A tyrosine on a helix marks this site on a HicB family antitoxin, from a type II toxin-antitoxin system in Chroococcaceae. Beyond the helix, a loop bearing phenylalanine and proline leads into a strand.

The target: MINLYTVIIKRNNNSYIALCLEAGIQASGSTQEEAIYHLKATLRELEQNSDFRNGMDSAPDWPQQIYEFLVVGRKFPTSEVFELRLIYLE

The starting binder, a nanobody numbered sequentially along its chain: QVQLVESGGGLVQPGGSLRLSCAASGSVGIVIAMGWYRQAPGKQRELVAHITSYGNIDYADSVKGRFTISRDNAKNTVYLQMNSLKPEDTAVYYCNEEELDLGRDGSTLILDPSSWGQGTQVTVSS

The predicted pose of the binder on its target:
Amino acid sequence: MINLYTVIIKRNNNSYIALCLEAGIQASGSTQEEAIYHLKATLRELEQNSDFRNGMDSAPDWPQQIYEFLVVGRKFPTSEVFELRLIYLE
Amino acid sequence: QVQLVESGGGLVQPGGSLRLSCAASGSVGIVIAMGWYRQAPGKQRELVAHITSYGNIDYADSVKGRFTISRDNAKNTVYLQMNSLKPEDTAVYYCNEEELDLGRDGSTLILDPSSWGQGTQVTVSS
Repeated sequence: MINLYTVIIKRNNNSYIALCLEAGIQASGSTQEEAIYHLKATLRELEQNSDFRNGMDSAPDWPQQIYEFLVVGRKFPTSEVFELRLIYLE
Repeated sequence: QVQLVESGGGLVQPGGSLRLSCAASGSVGIVIAMGWYRQAPGKQRELVAHITSYGNIDYADSVKGRFTISRDNAKNTVYLQMNSLKPEDTAVYYCNEEELDLGRDGSTLILDPSSWGQGTQVTVSS
């Protein structure tokens, strides 16, 4: 059973949005840490669901989720840097 | 270094068609998307059409239903089929390629656009 998640964080105006690649879910916060906190809370709730845990063993649609996360709202191709983190749920 | 060569522009009457091509070479990262942009004199460069490596496509509202973007994965080439052309479509058309890479410390993802090429002129005039 896997409790390690891969997270991409981007800034959106005055907030941060964190995407969990394995679960395909997002959360937001006023800081990176708050966005991750909210994401972890959602992941803990989802881990109680056996359909979610079984789905985690399938190959998720990560490339599409990543592309949508990175390119949505972009009108011009600019250089951007995103935080990449590994997070652990106890 | 990524090098982009746009071609296929020209002079055409309203209602006519053109097909643009953009050949990319020298890509070293993961190509995540390619797109067509245009710039009319005195105006800012704007998005026309965008296609991801996984086939997601987005169009500017002004060209939906008239233009079609496609990609030849084997040739690293993106195309723009332009139908029902209007004088408002007159501009220099540019392509761009976006690459995704890991930062040196492994804790960041870097989305980097290519440099712009020379572009190809499209003129729609009666």

Initially, the binder's CDR1 and CDR2 loops meet that tyrosine, Tyr67, its framework covers target Phe76 and Pro77, and its CDR3 pairs with the strand. Each round makes substitutions in the best design so far, the parent. Nothing is measured in a lab: every structure and outcome is a computed prediction.

What is the expected affinity change for L100K with P113R?

Prediction: A large decrease. In the parent, Leu100 touches target Leu70, and Pro113 rests against target Pro77, Thr78 and Ser79. The variant cannot be placed reliably. Long, positive side chains may suit these spots poorly, though either substitution could be responsible.

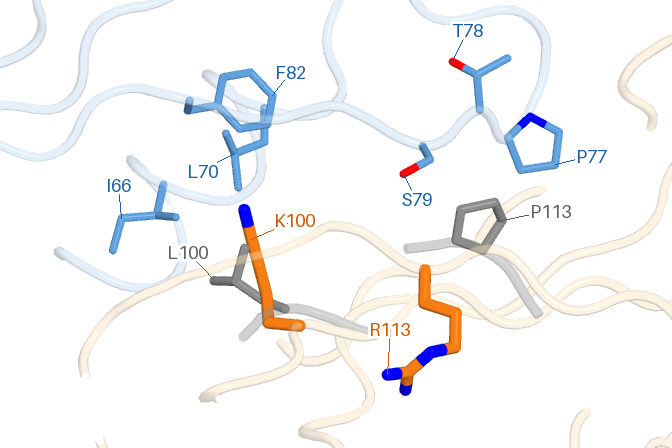
L100K and P113R overlaid on the parent's pose, with old side chains gray, new ones orange and target residues, including Leu70 and Pro77, blue. In every panel, a dashed line is a polar contact in that particular model; a bond that most other predictions lack is treated as absent in the text.

Would you expect T108V to help the binder engage?

Prediction: No, it should hinder engagement greatly. CDR3's Thr108 lies against target Val81, and no dependable pose emerges with valine. The two side chains are similar in shape, so the hydroxyl may matter, although the contacts do not show why.

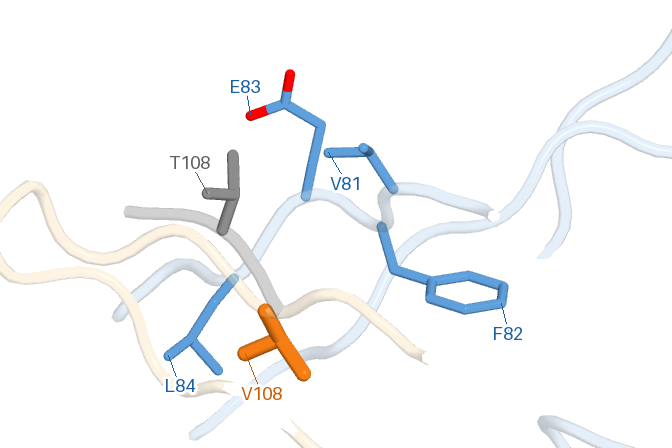
T108V overlaid on the parent's pose, beside target Val81 through Leu84.

Should Y54S with D112L keep, gain or lose binding?

Prediction: Likely a heavy loss. CDR2's Tyr54 covers target Pro63 and Tyr67, while CDR3's Asp112 hydrogen-bonds to target Ser79. Removing the ring, the polar partner or both could explain why the variant's placement becomes uncertain.

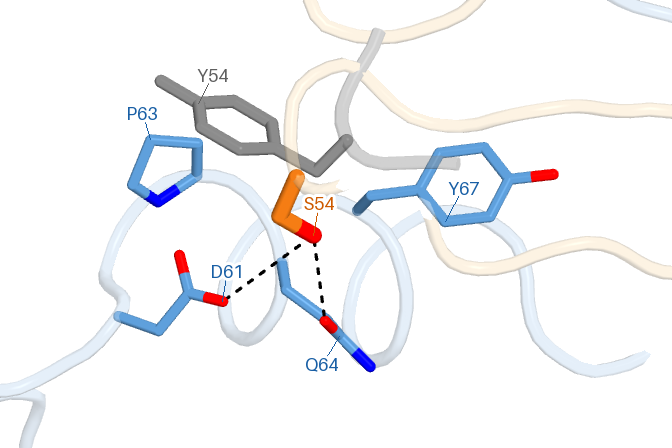
Y54S near target Pro63 and Tyr67.

Would one anticipate weaker binding from S107F?

Prediction: No, comparable binding. Serine and phenylalanine at this CDR3 position make the same backbone hydrogen bond with target Leu84, which plausibly explains the tolerance. The parent stays.

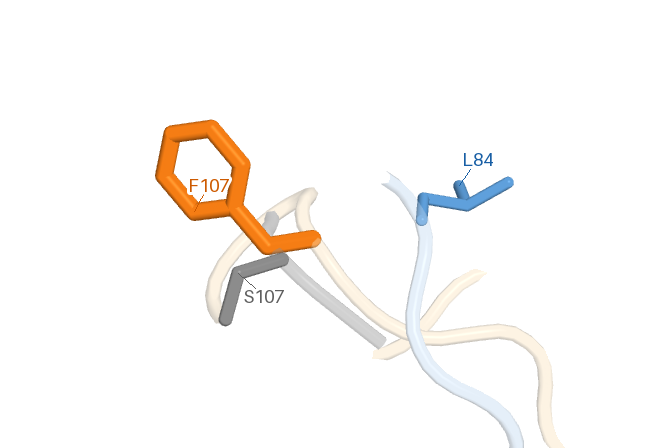
S107F beside target Leu84.

True or false: N56T binds less tightly than the parent?

Prediction: False; it should bind more tightly. CDR2's Asn56 only grazes target Glu68, whereas threonine hydrogen-bonds to it and touches target Val72. Its hydroxyl and methyl seem to suit this mixed polar and greasy patch. Binder Leu111 also gains contact with target Val71. N56T is carried forward.

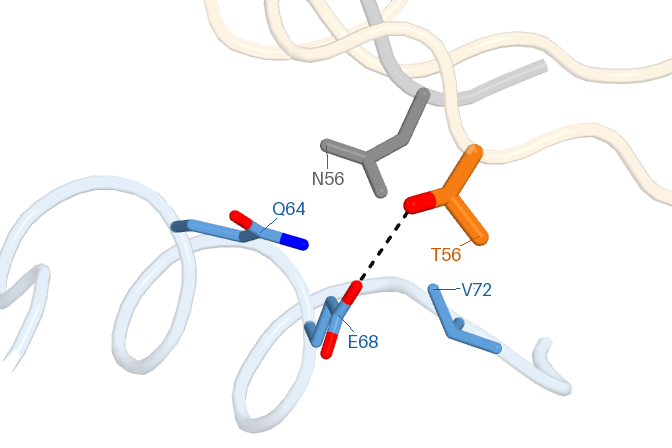
N56T with target Gln64, Glu68 and Val72.

Are I32L and L109V likely to make the binder stickier?

Prediction: No, likely less sticky. CDR1's Ile32 sits against target Tyr67 and Val71, but leucine merely brushes Pro63 and Ile66, and CDR2's contacts with the helix rearrange. In CDR3, Val109 preserves leucine's contacts with target Ile8, Phe82 and Leu84. That casts suspicion on I32L without isolating it.

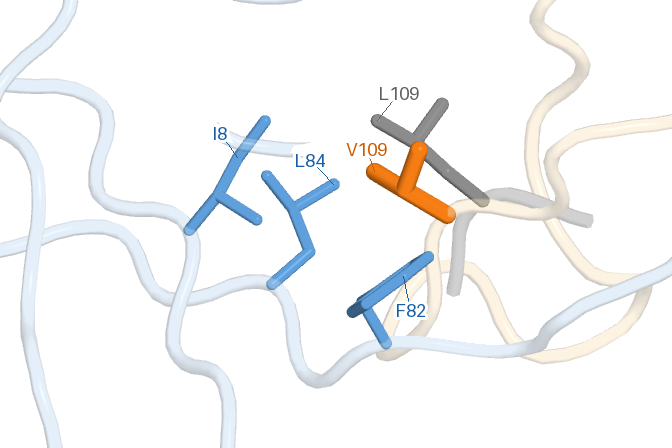
L109V with target Ile8, Phe82 and Leu84.

What affinity change is expected from L109V with P113G?

Prediction: An increase. Val109 keeps leucine's partners and adds target Ile66. Gly113 trades proline's packing for backbone hydrogen bonds to target Thr78 and Ser79. Unlike proline, glycine has a backbone NH to donate, which may extend the strand pairing. CDR1 also gains contacts with target Pro63 and Tyr67 while losing Val71. Neither substitution earns sole credit, and both join the parent.

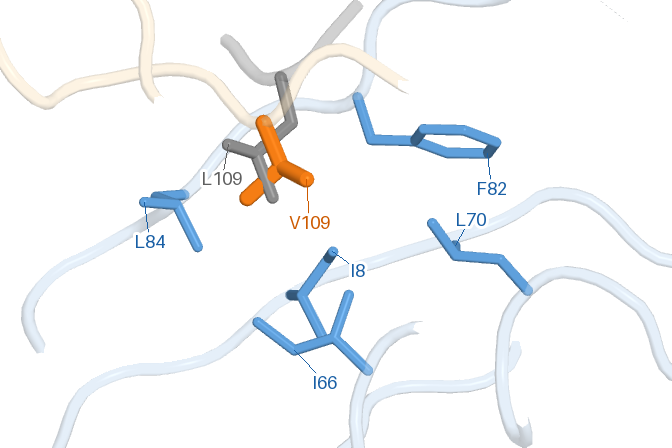
L109V among target Ile8, Ile66, Phe82 and Leu84.

Would you expect N96P to help engagement?

Prediction: No, it should be a severe hindrance. Asn96, at the base of CDR3, touches target Pro77. With proline, no convincing complex appears, perhaps because this parent's loop cannot accommodate the backbone restriction.

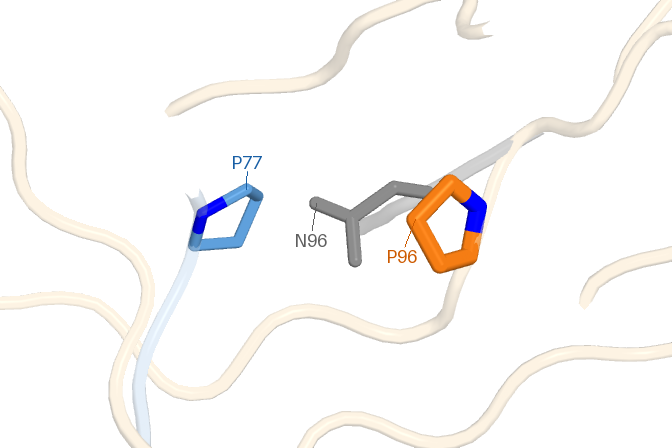
N96P overlaid on the parent's pose, beside target Pro77.

Is I32L with N96P expected to keep, gain or lose binding?

Prediction: Likely to lose a great deal. The parent's Ile32 meets target Pro63 and Tyr67, and its Asn96 meets Pro77. The variant's contacts are unresolved, but moving the side-chain branch at position 32 evidently does not rescue the proline.

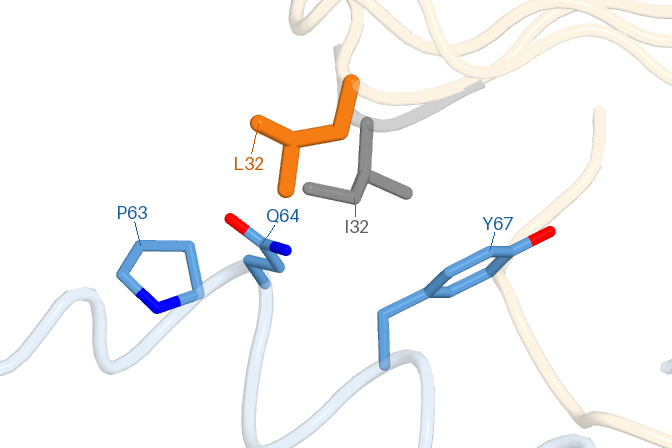
I32L overlaid on the parent's pose, near target Pro63 and Tyr67.

Would one anticipate weaker binding from A33W with L111R?

Prediction: Yes, far weaker. CDR1's Ala33 and CDR3's Leu111 both touch target Tyr67, and the leucine also reaches Leu70 and pairs with Glu80's backbone. The variant has no trustworthy pose. Tryptophan may crowd the helix, or arginine may bury a charge against it.

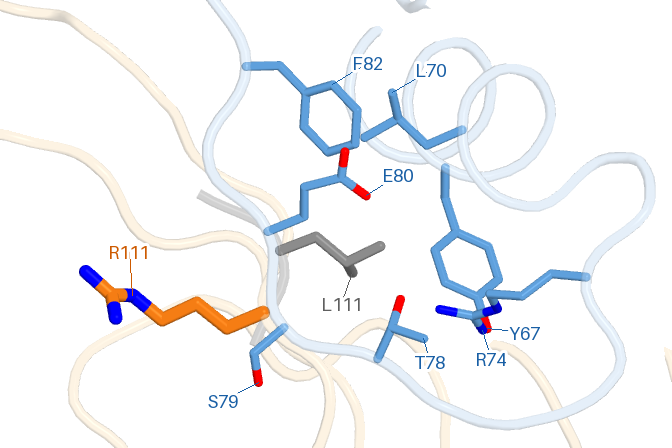
L111R overlaid on the parent's pose, near target Tyr67, Leu70 and Glu80.

True or false: Y54F with G113F loosens binding?

Prediction: True, it should bind less tightly. Without its hydroxyl, binder position 54 loses both hydrogen bond and packing with target Glu68. Phe113 leans on the target loop but gives up glycine's backbone bond to Thr78, while binder Asn96 and Trp116 lose target Pro77. The new packing apparently fails to cover these losses.

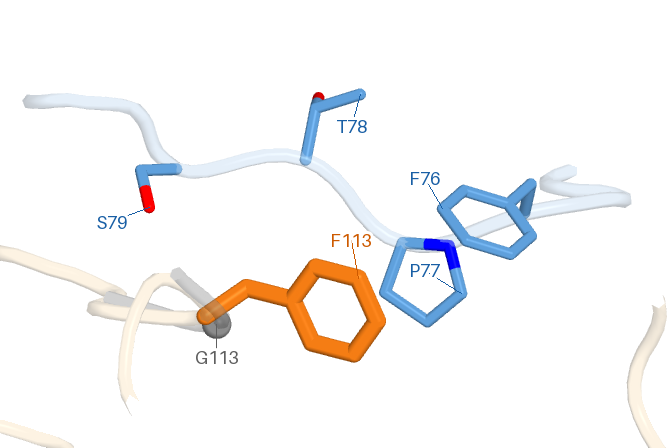
G113F beside target Phe76 through Ser79.

Is E98M with V109F likely to be stickier?

Prediction: No, likely much less sticky. CDR3's Glu98 hydrogen-bonds to target Tyr67 and forms a salt bridge with Arg74, roles methionine cannot fill. Phenylalanine may also overfill Val109's niche among target Ile8, Ile66 and Leu84. With no reliable pose, both explanations remain open.

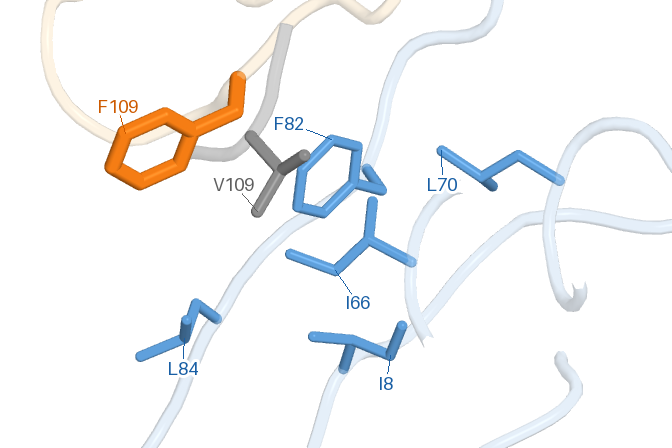
V109F among target Ile8, Ile66 and Leu84.

How is affinity expected to change with L100I and G113Y?

Prediction: A large decrease. The parent's Leu100 contacts target Pro63 and Ile66, and its Gly113 bonds to Thr78 and Ser79. The variant's placement is unclear; earlier branching at 100 or a bulky ring at 113 might distort CDR3.

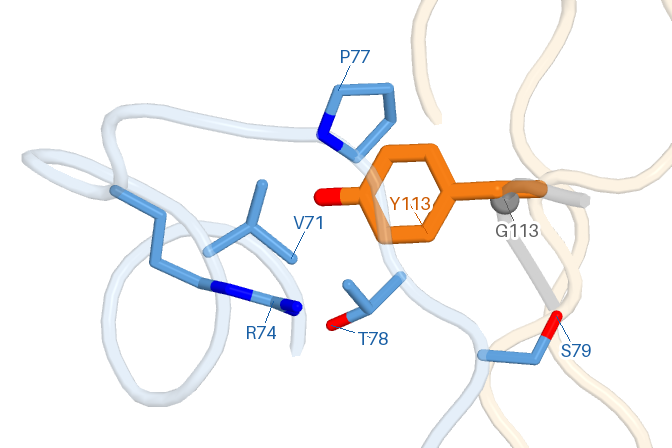
G113Y near target Pro77, Thr78 and Ser79.

Would you expect L111M with D112I to help?

Prediction: No, engagement should suffer badly. Binder Leu111 nestles against target Tyr67 and Leu70, and Asp112 bonds to target Ser79. No credible complex emerges with flexible methionine and nonpolar isoleucine. Both greasy replacements of Asp112 accompany large losses, but neither is tested alone.

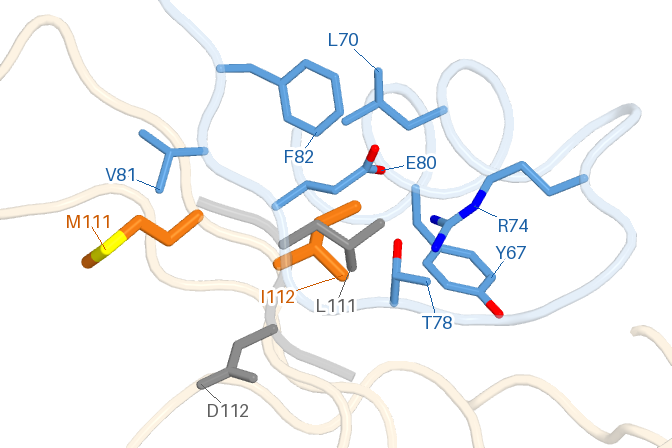
L111M and D112I near target Tyr67, Leu70 and Glu80.

Should L102R with S107Q keep, gain or lose binding?

Prediction: Likely a steep loss. In CDR3, Leu102 only skims target Leu84, while Ser107 binds it through the backbone. The variant cannot be positioned with confidence, and these contacts do not explain why.

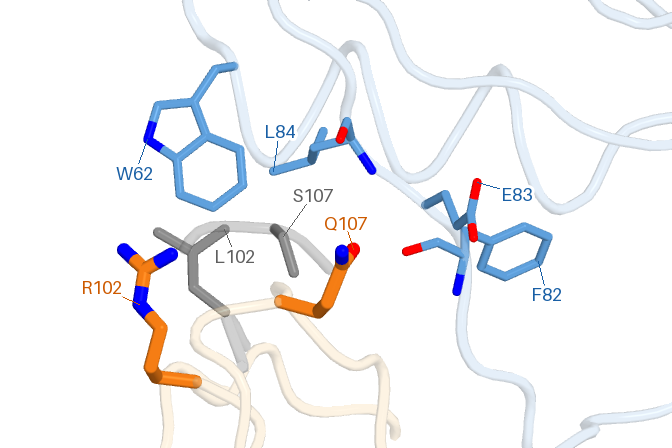
L102R and S107Q overlaid on the parent's pose, near target Trp62 and Leu84.

Would one anticipate weaker binding from N96P with E99S?

Prediction: No, one would anticipate better binding. Where Asn96 touches only target Pro77, proline also reaches Phe76. Binder Ala33 and Leu47 gather on that phenylalanine and Tyr37 bonds to its backbone, although binder Arg45 leaves it and His50 leaves target Tyr67.

Neither glutamate nor serine at CDR3 position 99 steadily touches the target. Yet N96P alone fares badly in the same parent, so E99S probably acts indirectly, perhaps letting the loop accommodate proline. Both are carried forward.

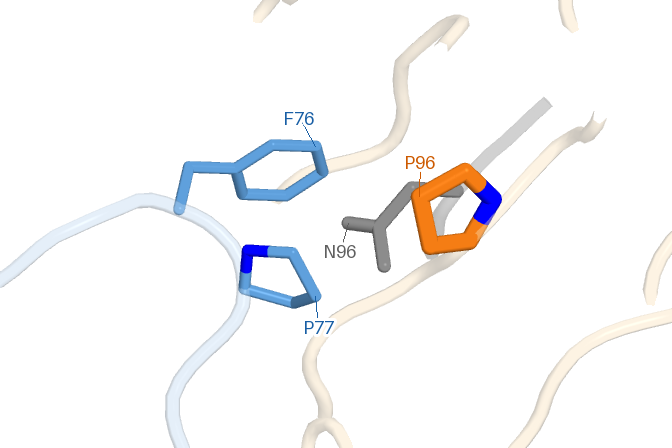
N96P beside target Phe76 and Pro77.

True or false: A33K with Y54W binds less tightly than the parent?

Prediction: True, and by a wide margin. Lys33 gains a hydrogen bond to target Tyr67 but loses alanine's contact with Phe76, while Trp54 loses tyrosine's contact with target Glu68. Binder Tyr37, Leu47 and His50 each lose an interaction with Phe76, suggesting that the added bulk disturbs that cluster.

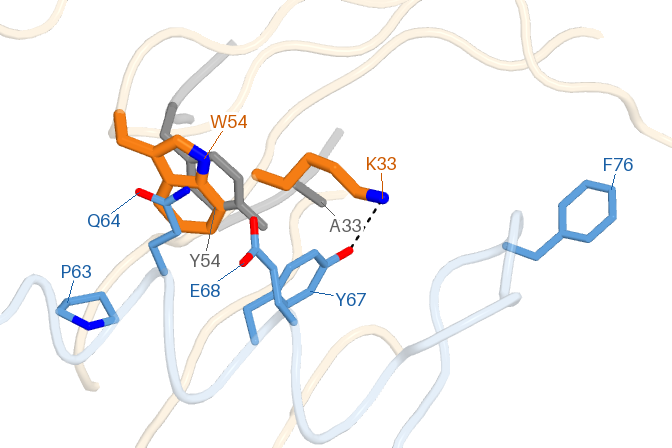
A33K and Y54W with target Tyr67, Glu68 and Phe76.

Is Y54W alone likely to make the binder stickier?

Prediction: No, likely far less sticky. Tryptophan touches the same target residues as tyrosine, Gln64, Tyr67 and Glu68, so the contacts leave the drop unexplained. This round does show that Y54W is costly even without A33K.

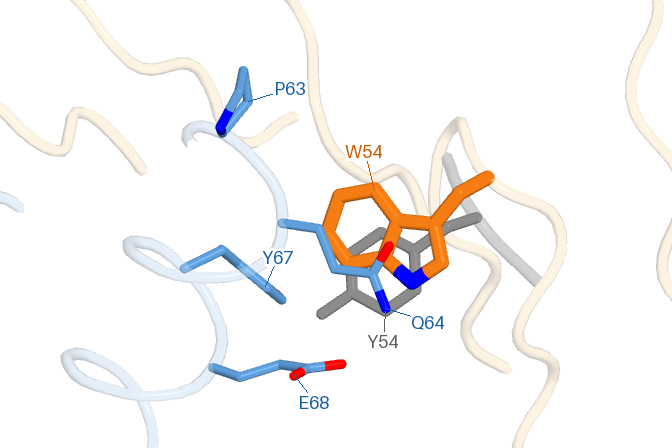
Y54W with target Gln64, Tyr67 and Glu68.

The best design carries N56T, N96P, E99S, L109V and P113G. Its interface is confidently modelled, and it is predicted to bind far better than the start.

Its sequence: QVQLVESGGGLVQPGGSLRLSCAASGSVGIVIAMGWYRQAPGKQRELVAHITSYGTIDYADSVKGRFTISRDNAKNTVYLQMNSLKPEDTAVYYCPEESLDLGRDGSTVILDGSSWGQGTQVTVSS

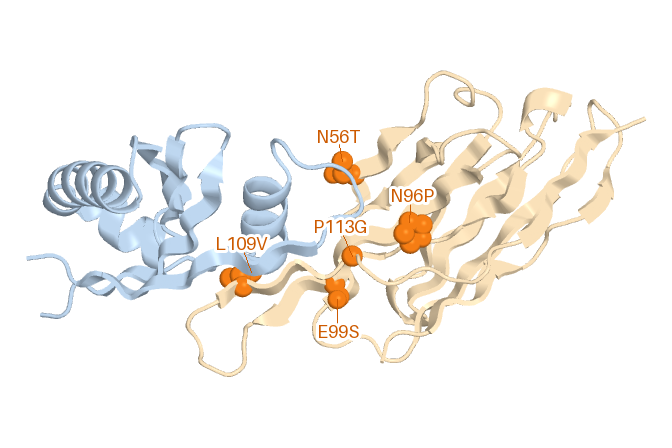
The final complex, with the target pale blue, the binder pale orange and side chains changed from the start as orange spheres.

What does this target want? Along its strand, the predictions favor backbone pairing, with binder positions 107, 109, 111 and 113 meeting target Leu84, Phe82, Glu80 and Thr78. The preferred combination has aliphatic side chains at 109 and 111, glycine at 113 and threonine at 108.

Around target Tyr67, they favor binder Ile32, a small Ala33, Tyr54 and a hydrogen-bonding Glu98, with Leu100 nearby on the helix. Threonine helps at binder position 56, though its contacts do not persist in the final model. Target Phe76 and Pro77 suit a cradle of binder Tyr37, Leu47, His50, Trp116 and Pro96, provided Ser99 accompanies the proline.

The predictions argue against valine at 108 and tryptophan at 54. More tentatively, since the evidence comes from paired substitutions, they also discourage new positive charges at the interface, greasy replacements for Asp112, and large rings at 33, 109 or 113.